# Designing a minibinder against a Micromonosporaceae FMN reductase-like protein

Target sequence: MSRIVVVSGNPRPGSRTSVLAIAVGEALGEKTGGFPPTVIEVGELGAGLLTPGDEATAAAVTALREAEVLVVATPTYKGSYTGVLKVLLDQLPAQALAGKTAVPVVTAGVPPQAAAAEALLRQLLTELGADVADGLPVVESDLPETKAIADRYAEAYSNRTAS

Starting binder, 91 residues: DKKIQSIEYDLEKGPFDLLKGILRFKGKPSEKELEEFAIKLKEKKKEILKKFPNIFINPFMDIIKGKSVAYIFGNKKEIEEAKKILKEILK

This is the structural model for those sequences.
Amino acid sequence: MSRIVVVSGNPRPGSRTSVLAIAVGEALGEKTGGFPPTVIEVGELGAGLLTPGDEATAAAVTALREAEVLVVATPTYKGSYTGVLKVLLDQLPAQALAGKTAVPVVTAGVPPQAAAAEALLRQLLTELGADVADGLPVVESDLPETKAIADRYAEAYSNRTAS
Amino acid sequence: DKKIQSIEYDLEKGPFDLLKGILRFKGKPSEKELEEFAIKLKEKKKEILKKFPNIFINPFMDIIKGKSVAYIFGNKKEIEEAKKILKEILK
Repeated sequence: MSRIVVVSGNPRPGSRTSVLAIAVGEALGEKTGGFPPTVIEVGELGAGLLTPGDEATAAAVTALREAEVLVVATPTYKGSYTGVLKVLLDQLPAQALAGKTAVPVVTAGVPPQAAAAEALLRQLLTELGADVADGLPVVESDLPETKAIADRYAEAYSNRTAS
Repeated sequence: DKKIQSIEYDLEKGPFDLLKGILRFKGKPSEKELEEFAIKLKEKKKEILKKFPNIFINPFMDIIKGKSVAYIFGNKKEIEEAKKILKEILK
């Protein structure tokens, strides 16, 4: 059974970036007839990210490793994905995302920032072994259109992967 | 009984001129019970969309908190009606 996992790298749970990421994961799931996405709000892990043996972090890592499709989302902090997202992904062994499709989703204040952070996130996901799909760089001023953005992305994704 | 038994509901200011309804489904369901619940959620989402085509509903599983959640974006009437329909999953 295909499972979509959404990772929101915003340190604050329930952020606008999280809403966009969840919407993308839900729209992708509807195209595959699957269940609602499993969501990892990285900000809910807090200090657990740095705590050996933390059960919540271990569950998040397990969900990442079991996913077939990952939506990996982040706001743009200092031109890049967030540090908390990187700390979570650092828990993965080499090539842990091999055989998986990763969808990079980035929010930023202006288009060049979103594009630059998406490129860095794409590079990270490629390093982890993922088959990285077309990215979704989104300008914060466009977030009122989150539903339409997510639906259009999922439609395009479905058309490219339909066989 | 560890099934999903009740709903916690919060209503917040949402993006732009919309409200954000948050339904958190409480209980400690097994993985099989979560899958059955997810199917019912999908069916109820379809029912809600027939009634309110412009409503925006995102069901998901918050794995860290171990809860099924639905975000609902719309006006207050739409969200309250969606909540009633989703509550039917509990019987």

The target was an NADPH-dependent FMN reductase-like domain-containing protein from Micromonosporaceae. The site included a helix bearing Val19, Ile22, Ala23, Glu26 and Glu30, the Phe35–Pro37 loop and the Thr38–Glu41 strand, with Glu44, Leu45 and Leu143–Lys147 on the flanks. The binder's third strand paired with the target backbone at Pro37 and Val39.

All structures and outcomes here are predictions, with no affinity measurements behind them. Each design was compared with the template, the best binder up to that point.

## 1. I55L and F60Y

Binder Ile55 grazed target Lys147, while Phe60 packed against target Ile22, Pro37 and Val39. The modelled interface deteriorated sharply, leaving no reliable pose. A tyrosine hydroxyl may be unwelcome in that nonpolar patch, though I55L could also have contributed.

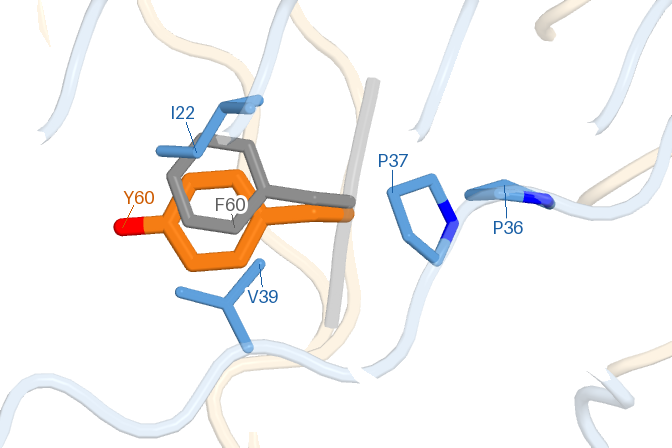
F60Y near target Ile22, Pro37 and Val39, with the old side chain gray, the new one orange and target residues blue. The close-ups each come from a single predicted structure, whose polar contacts are dashed; the description keeps to bonds found in a majority of the models.

## 2. K42F and F60A

Binder Lys42 brushed target Gly33 and Gly34, and the Phe60 ring lay on the nonpolar patch. The predicted effect was strongly negative, and the binder could not be placed with confidence. Alanine probably left the patch unfilled, although the role of K42F was not separated.

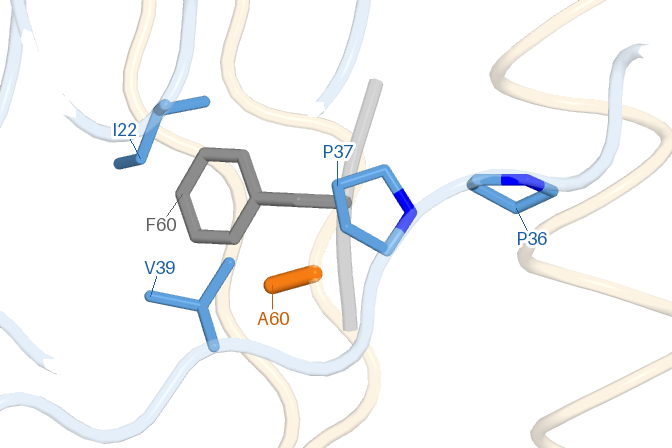
F60A beside target Ile22, Pro37 and Val39.

## 3. F56L and N58E

Binder Phe56 rested on target Ala23, Thr146 and Lys147, and Asn58 on target Ile22 and Ala23. The pair was predicted to destabilize the complex.

Leu56 only skimmed target Thr146. Glu58 kept its packing but put a negative charge near target Glu26, and binder Lys45 lost its salt bridge to Glu30. Reduced packing and charge repulsion probably outweighed the gains elsewhere, including a hydrogen bond from binder Tyr71 to target Glu41.

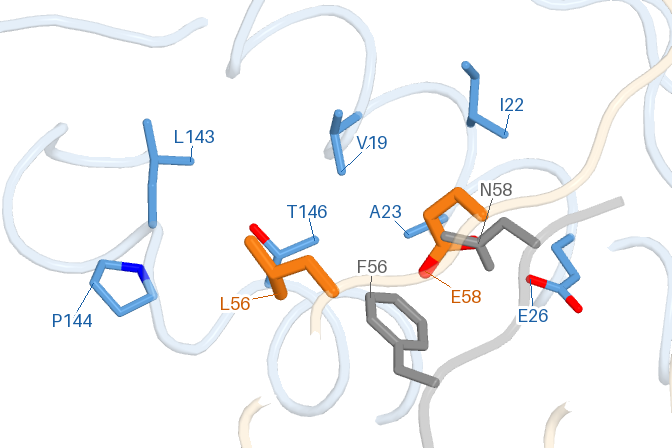
F56L and N58E with target Ile22, Ala23, Glu26 and Thr146.

## 4. F16V and K42H

Binder Phe16 packed from a loop onto target Leu143 and Pro144, while Lys42 made only glancing contact with the target's Gly33 and Gly34. The modelled interface deteriorated severely, with no trustworthy pose. Valine may be too short to replace the ring, but the histidine could share responsibility.

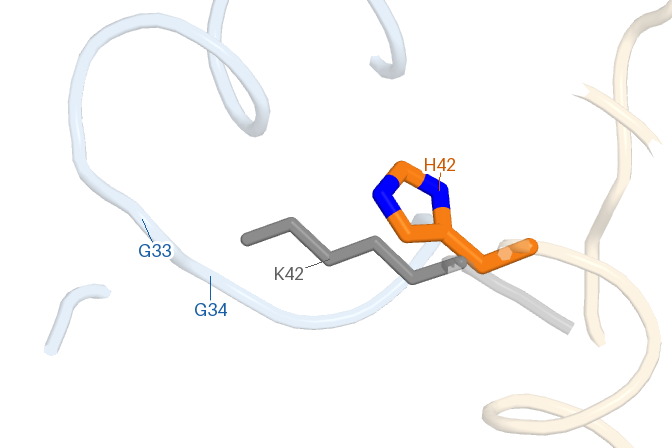
K42H next to target Gly33 and Gly34.

## 5. P59W and M61D

Binder Pro59 sat against target Glu26 and Pro36, and Met61 formed backbone hydrogen bonds with target Pro37 and Val39. These mutations were predicted to destabilize the complex greatly, and no convincing pose emerged. Tryptophan may have crowded the site, while aspartate, a poor strand former, may have disturbed the pairing.

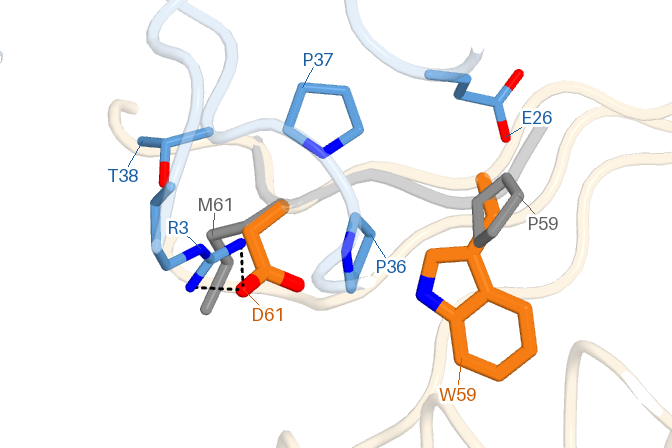
P59W and M61D near target Glu26, Pro36, Pro37 and Thr38.

## 6. K45R and P59L

Lys45, on the binder's first helix, formed salt bridges with target Glu26 and Glu30, and Pro59 packed on target Glu26 and Pro36. The modelled interface improved, and this design became the template.

Arg45 kept both salt bridges, and the Leu59 backbone hydrogen-bonded to target Glu26. Replacing proline frees a backbone NH, a plausible source of the gain, though arginine's broader charged group may also have helped. Binder Pro15 and Phe16 gained packing on target Arg16, and Phe56 on Val19, while binder Asn58 left target Ala23 and Tyr71 left Ile22.

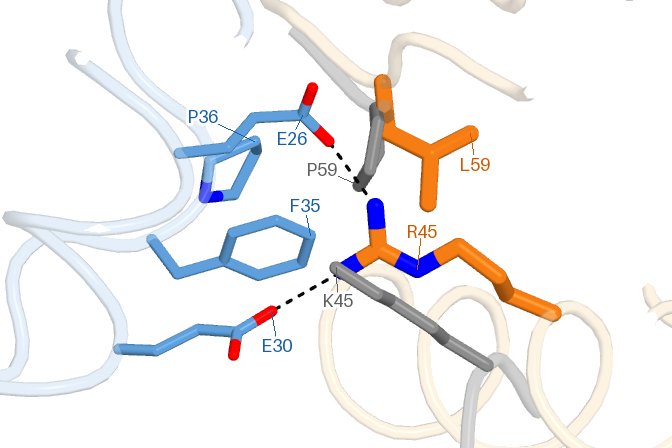
K45R and P59L with target Glu26, Glu30, Phe35 and Pro36.

## 7. A38I and K42R

Binder Ala38 packed on target Pro36, whereas Lys42 had no persistent partner in this template. The predicted effect was heavily negative, with no dependable binding pose. Branched isoleucine may not fit where alanine approached the target loop, although K42R remained a possible cause.

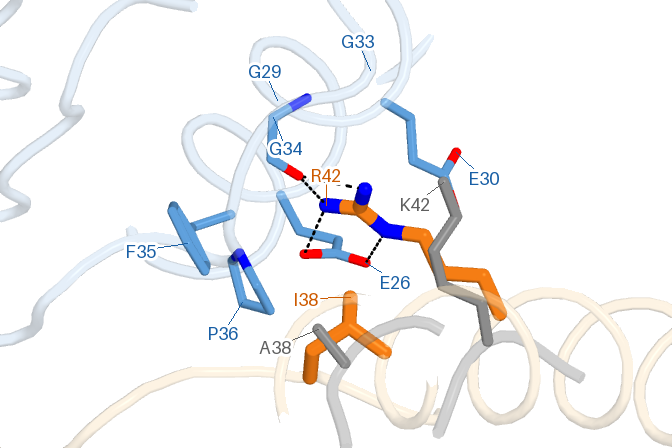
A38I and K42R beside the target's Gly33–Pro36 loop.

## 8. N58S and I64N

Binder Asn58 packed on target Ile22 and hydrogen-bonded to Glu26, while Ile64 lay against target Glu44 and Leu45. The modelled interface deteriorated drastically, and the binder's placement became uncertain. Serine may have fallen short of Glu26, and asparagine would offer Leu45 a poorer nonpolar partner.

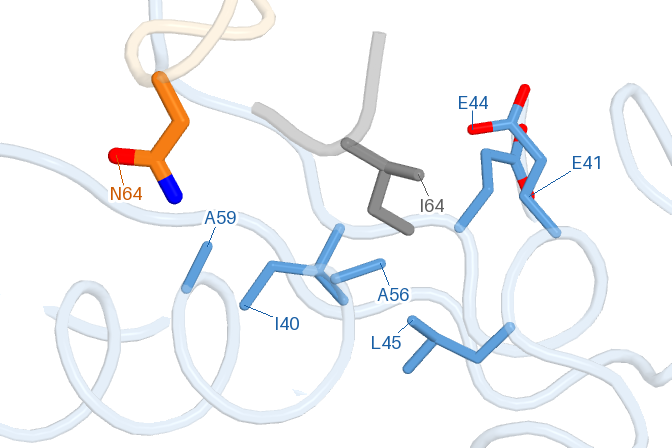
I64N, overlaid on the earlier design's pose, near target Ile40, Glu44 and Leu45.

## 9. L59R and I63Y

Binder Leu59 hydrogen-bonded to target Glu26 through its backbone. Binder Ile63 packed on target Thr38 and Ile40 and paired with the Val39 backbone. The mutations were predicted to destabilize the complex severely, leaving no credible pose. Arginine could still supply the backbone NH, so the likelier problems were its side chain or tyrosine's bulk against the target strand.

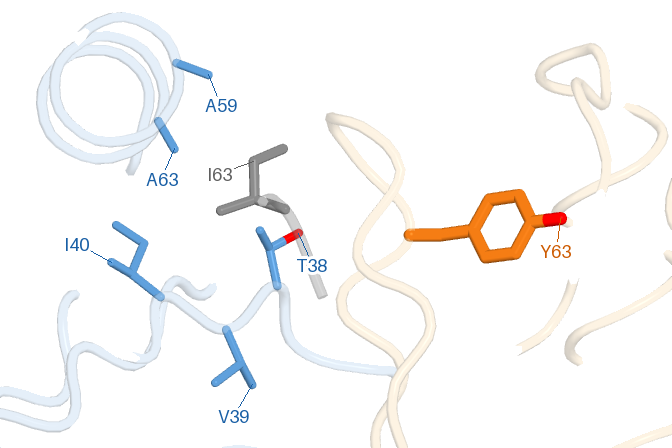
I63Y, overlaid on the earlier design's pose, with target Thr38, Val39 and Ile40.

## 10. L59Q and F73Y

Binder Leu59 held the backbone bond to target Glu26, and Phe73, on the fourth strand, packed on target Val19. The predicted effect was strongly negative, and no pose could be trusted. Both mutations added polarity, and a hydroxyl near Val19 might be costly, but this design alone could not distinguish their effects.

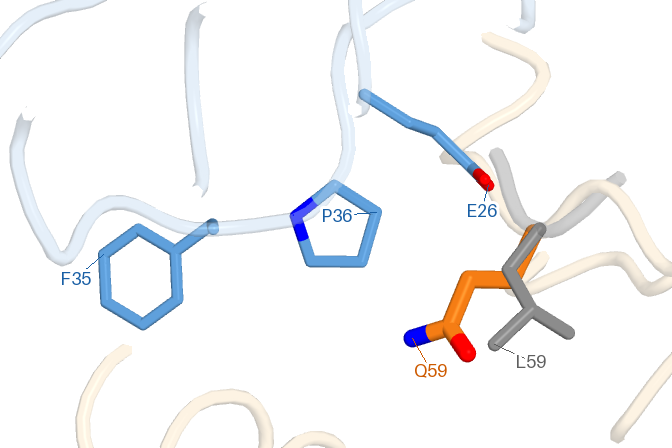
L59Q near target Glu26, Phe35 and Pro36.

## 11. A38V and K65G

Binder Ala38 touched target Pro36, and Lys65 now only grazed target Glu44. The modelled interface deteriorated steeply, without a settled pose. As in design 7, a branched residue at 38 may have crowded the target loop. Glycine also removed a positive charge and may have loosened the binder's own loop.

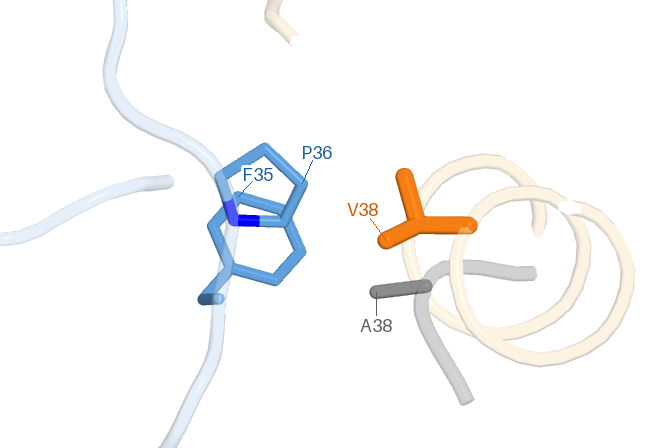
A38V beside target Phe35 and Pro36.

## 12. L59Q and I63V

Binder Leu59 bonded to target Glu26, while Ile63 covered target Thr38 and Ile40 and paired with Val39. This combination was predicted to stabilize the complex and became the template.

Gln59 retained the backbone bond and added packing on target Phe35. Val63 kept the pairing and extended its packing to target Val39, Ala59 and Ala63. Binder Asn58 reached target Val19, while Tyr71 lost contact with target Gly14. Wider packing may explain the gain. Glutamine's acceptance here suggested that F73Y was the main liability in design 10.

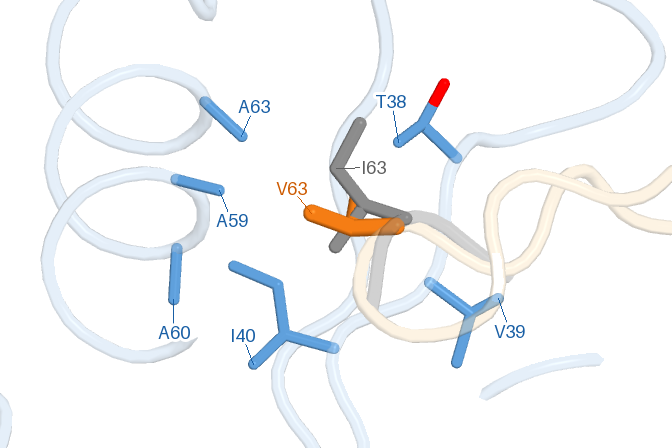
I63V with target Thr38, Val39, Ile40, Ala59 and Ala63.

## 13. L41R and R45P

Binder Leu41 lightly touched target Phe35 and Pro36. Binder Arg45 bridged target Glu26 and Glu30 and packed on Phe35. The predicted effect was severely negative, with no reliable placement of the binder. Proline cannot form those salt bridges and probably disrupted the helix, while the contribution of L41R was unresolved.

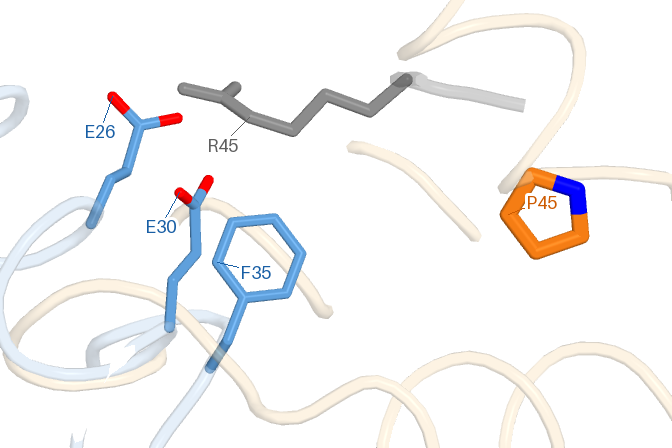
R45P, overlaid on the earlier design's pose, near target Glu26, Glu30 and Phe35.

## 14. M61V and I64L

Binder Met61 paired with target Pro37 and Val39 and packed on Thr38, while Ile64 contacted target Glu44 and Leu45. The modelled interface deteriorated sharply, and no convincing pose remained. Both replacements were hydrophobic, and the known contacts did not explain so large a loss.

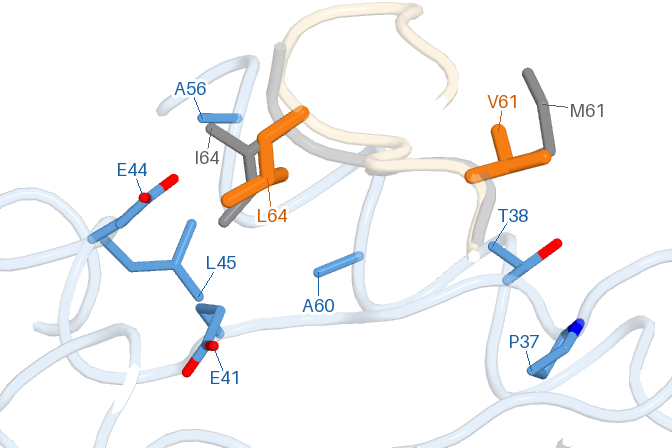
M61V and I64L with target Pro37, Thr38, Glu44 and Leu45.

## 15. M61F and V63I

Binder Met61 paired with the target backbone and lay on Thr38, while Val63 packed along target Thr38–Ile40 and against Ala59 and Ala63. The predicted effect was positive, and both mutations were kept.

Phe61 preserved methionine's contacts. Ile63, the original residue, kept the pairing but packed only on target Thr38 and Ile40. The contacts did not explain the gain, though a rigid aromatic ring may cover Thr38 better than methionine.

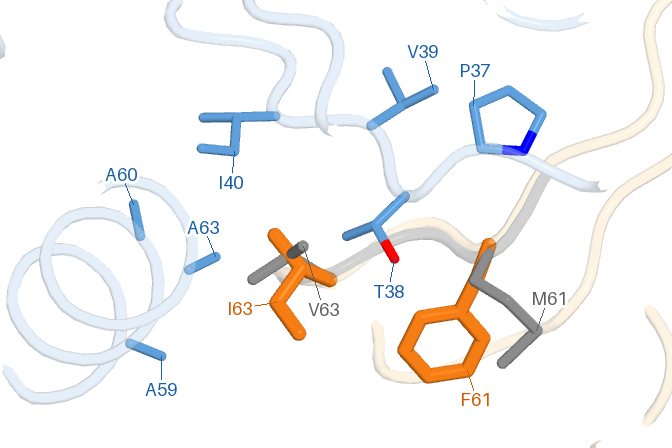
M61F and V63I along the target's Pro37–Ile40 segment.

## The final design

Design 15 was the best overall, with a confidently predicted interface that improved greatly on the start. Its net mutations were K45R, P59Q and M61F.

Final sequence: DKKIQSIEYDLEKGPFDLLKGILRFKGKPSEKELEEFAIKLKEKRKEILKKFPNIFINQFFDIIKGKSVAYIFGNKKEIEEAKKILKEILK

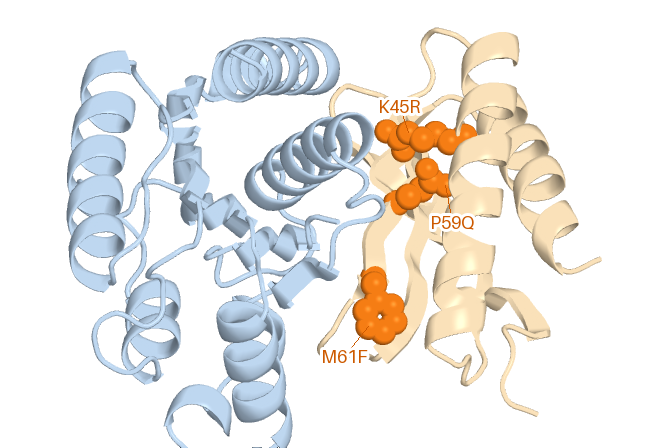
The final complex, with the target pale blue, the binder pale orange and side chains that differ from the start as orange spheres.

## What this target wants

The predictions favor backbone pairing from binder positions 61 and 63 to target Pro37 and Val39, with phenylalanine at 61 and isoleucine or valine at 63. Nonpolar packing surrounded this pairing: binder Phe60 on target Ile22, Pro37 and Val39, Phe56 on Val19, Ala23, Thr146 and Lys147, Phe16 on Arg16, Leu143 and Pro144, Phe73 on Val19, and Ile64 on Glu44 and Leu45.

The target's glutamates suited positive charges and hydrogen-bond donors. Binder Arg45 bridged Glu26 and Glu30, Asn58 and the Gln59 backbone bonded to Glu26, and Lys65 bridged Glu44. Binder Asp62 remained near the like-charged Glu44 and was never varied.

The models argue against shrinking or hydroxylating the starting interface phenylalanines, enlarging Ala38, or replacing Ile64 or Lys42. They also disfavor acidic residues at 58 or 61, valine at 61, tryptophan or arginine at 59, tyrosine at 63 and proline at 45. Because every design carried two mutations, these single-position preferences remain inferences.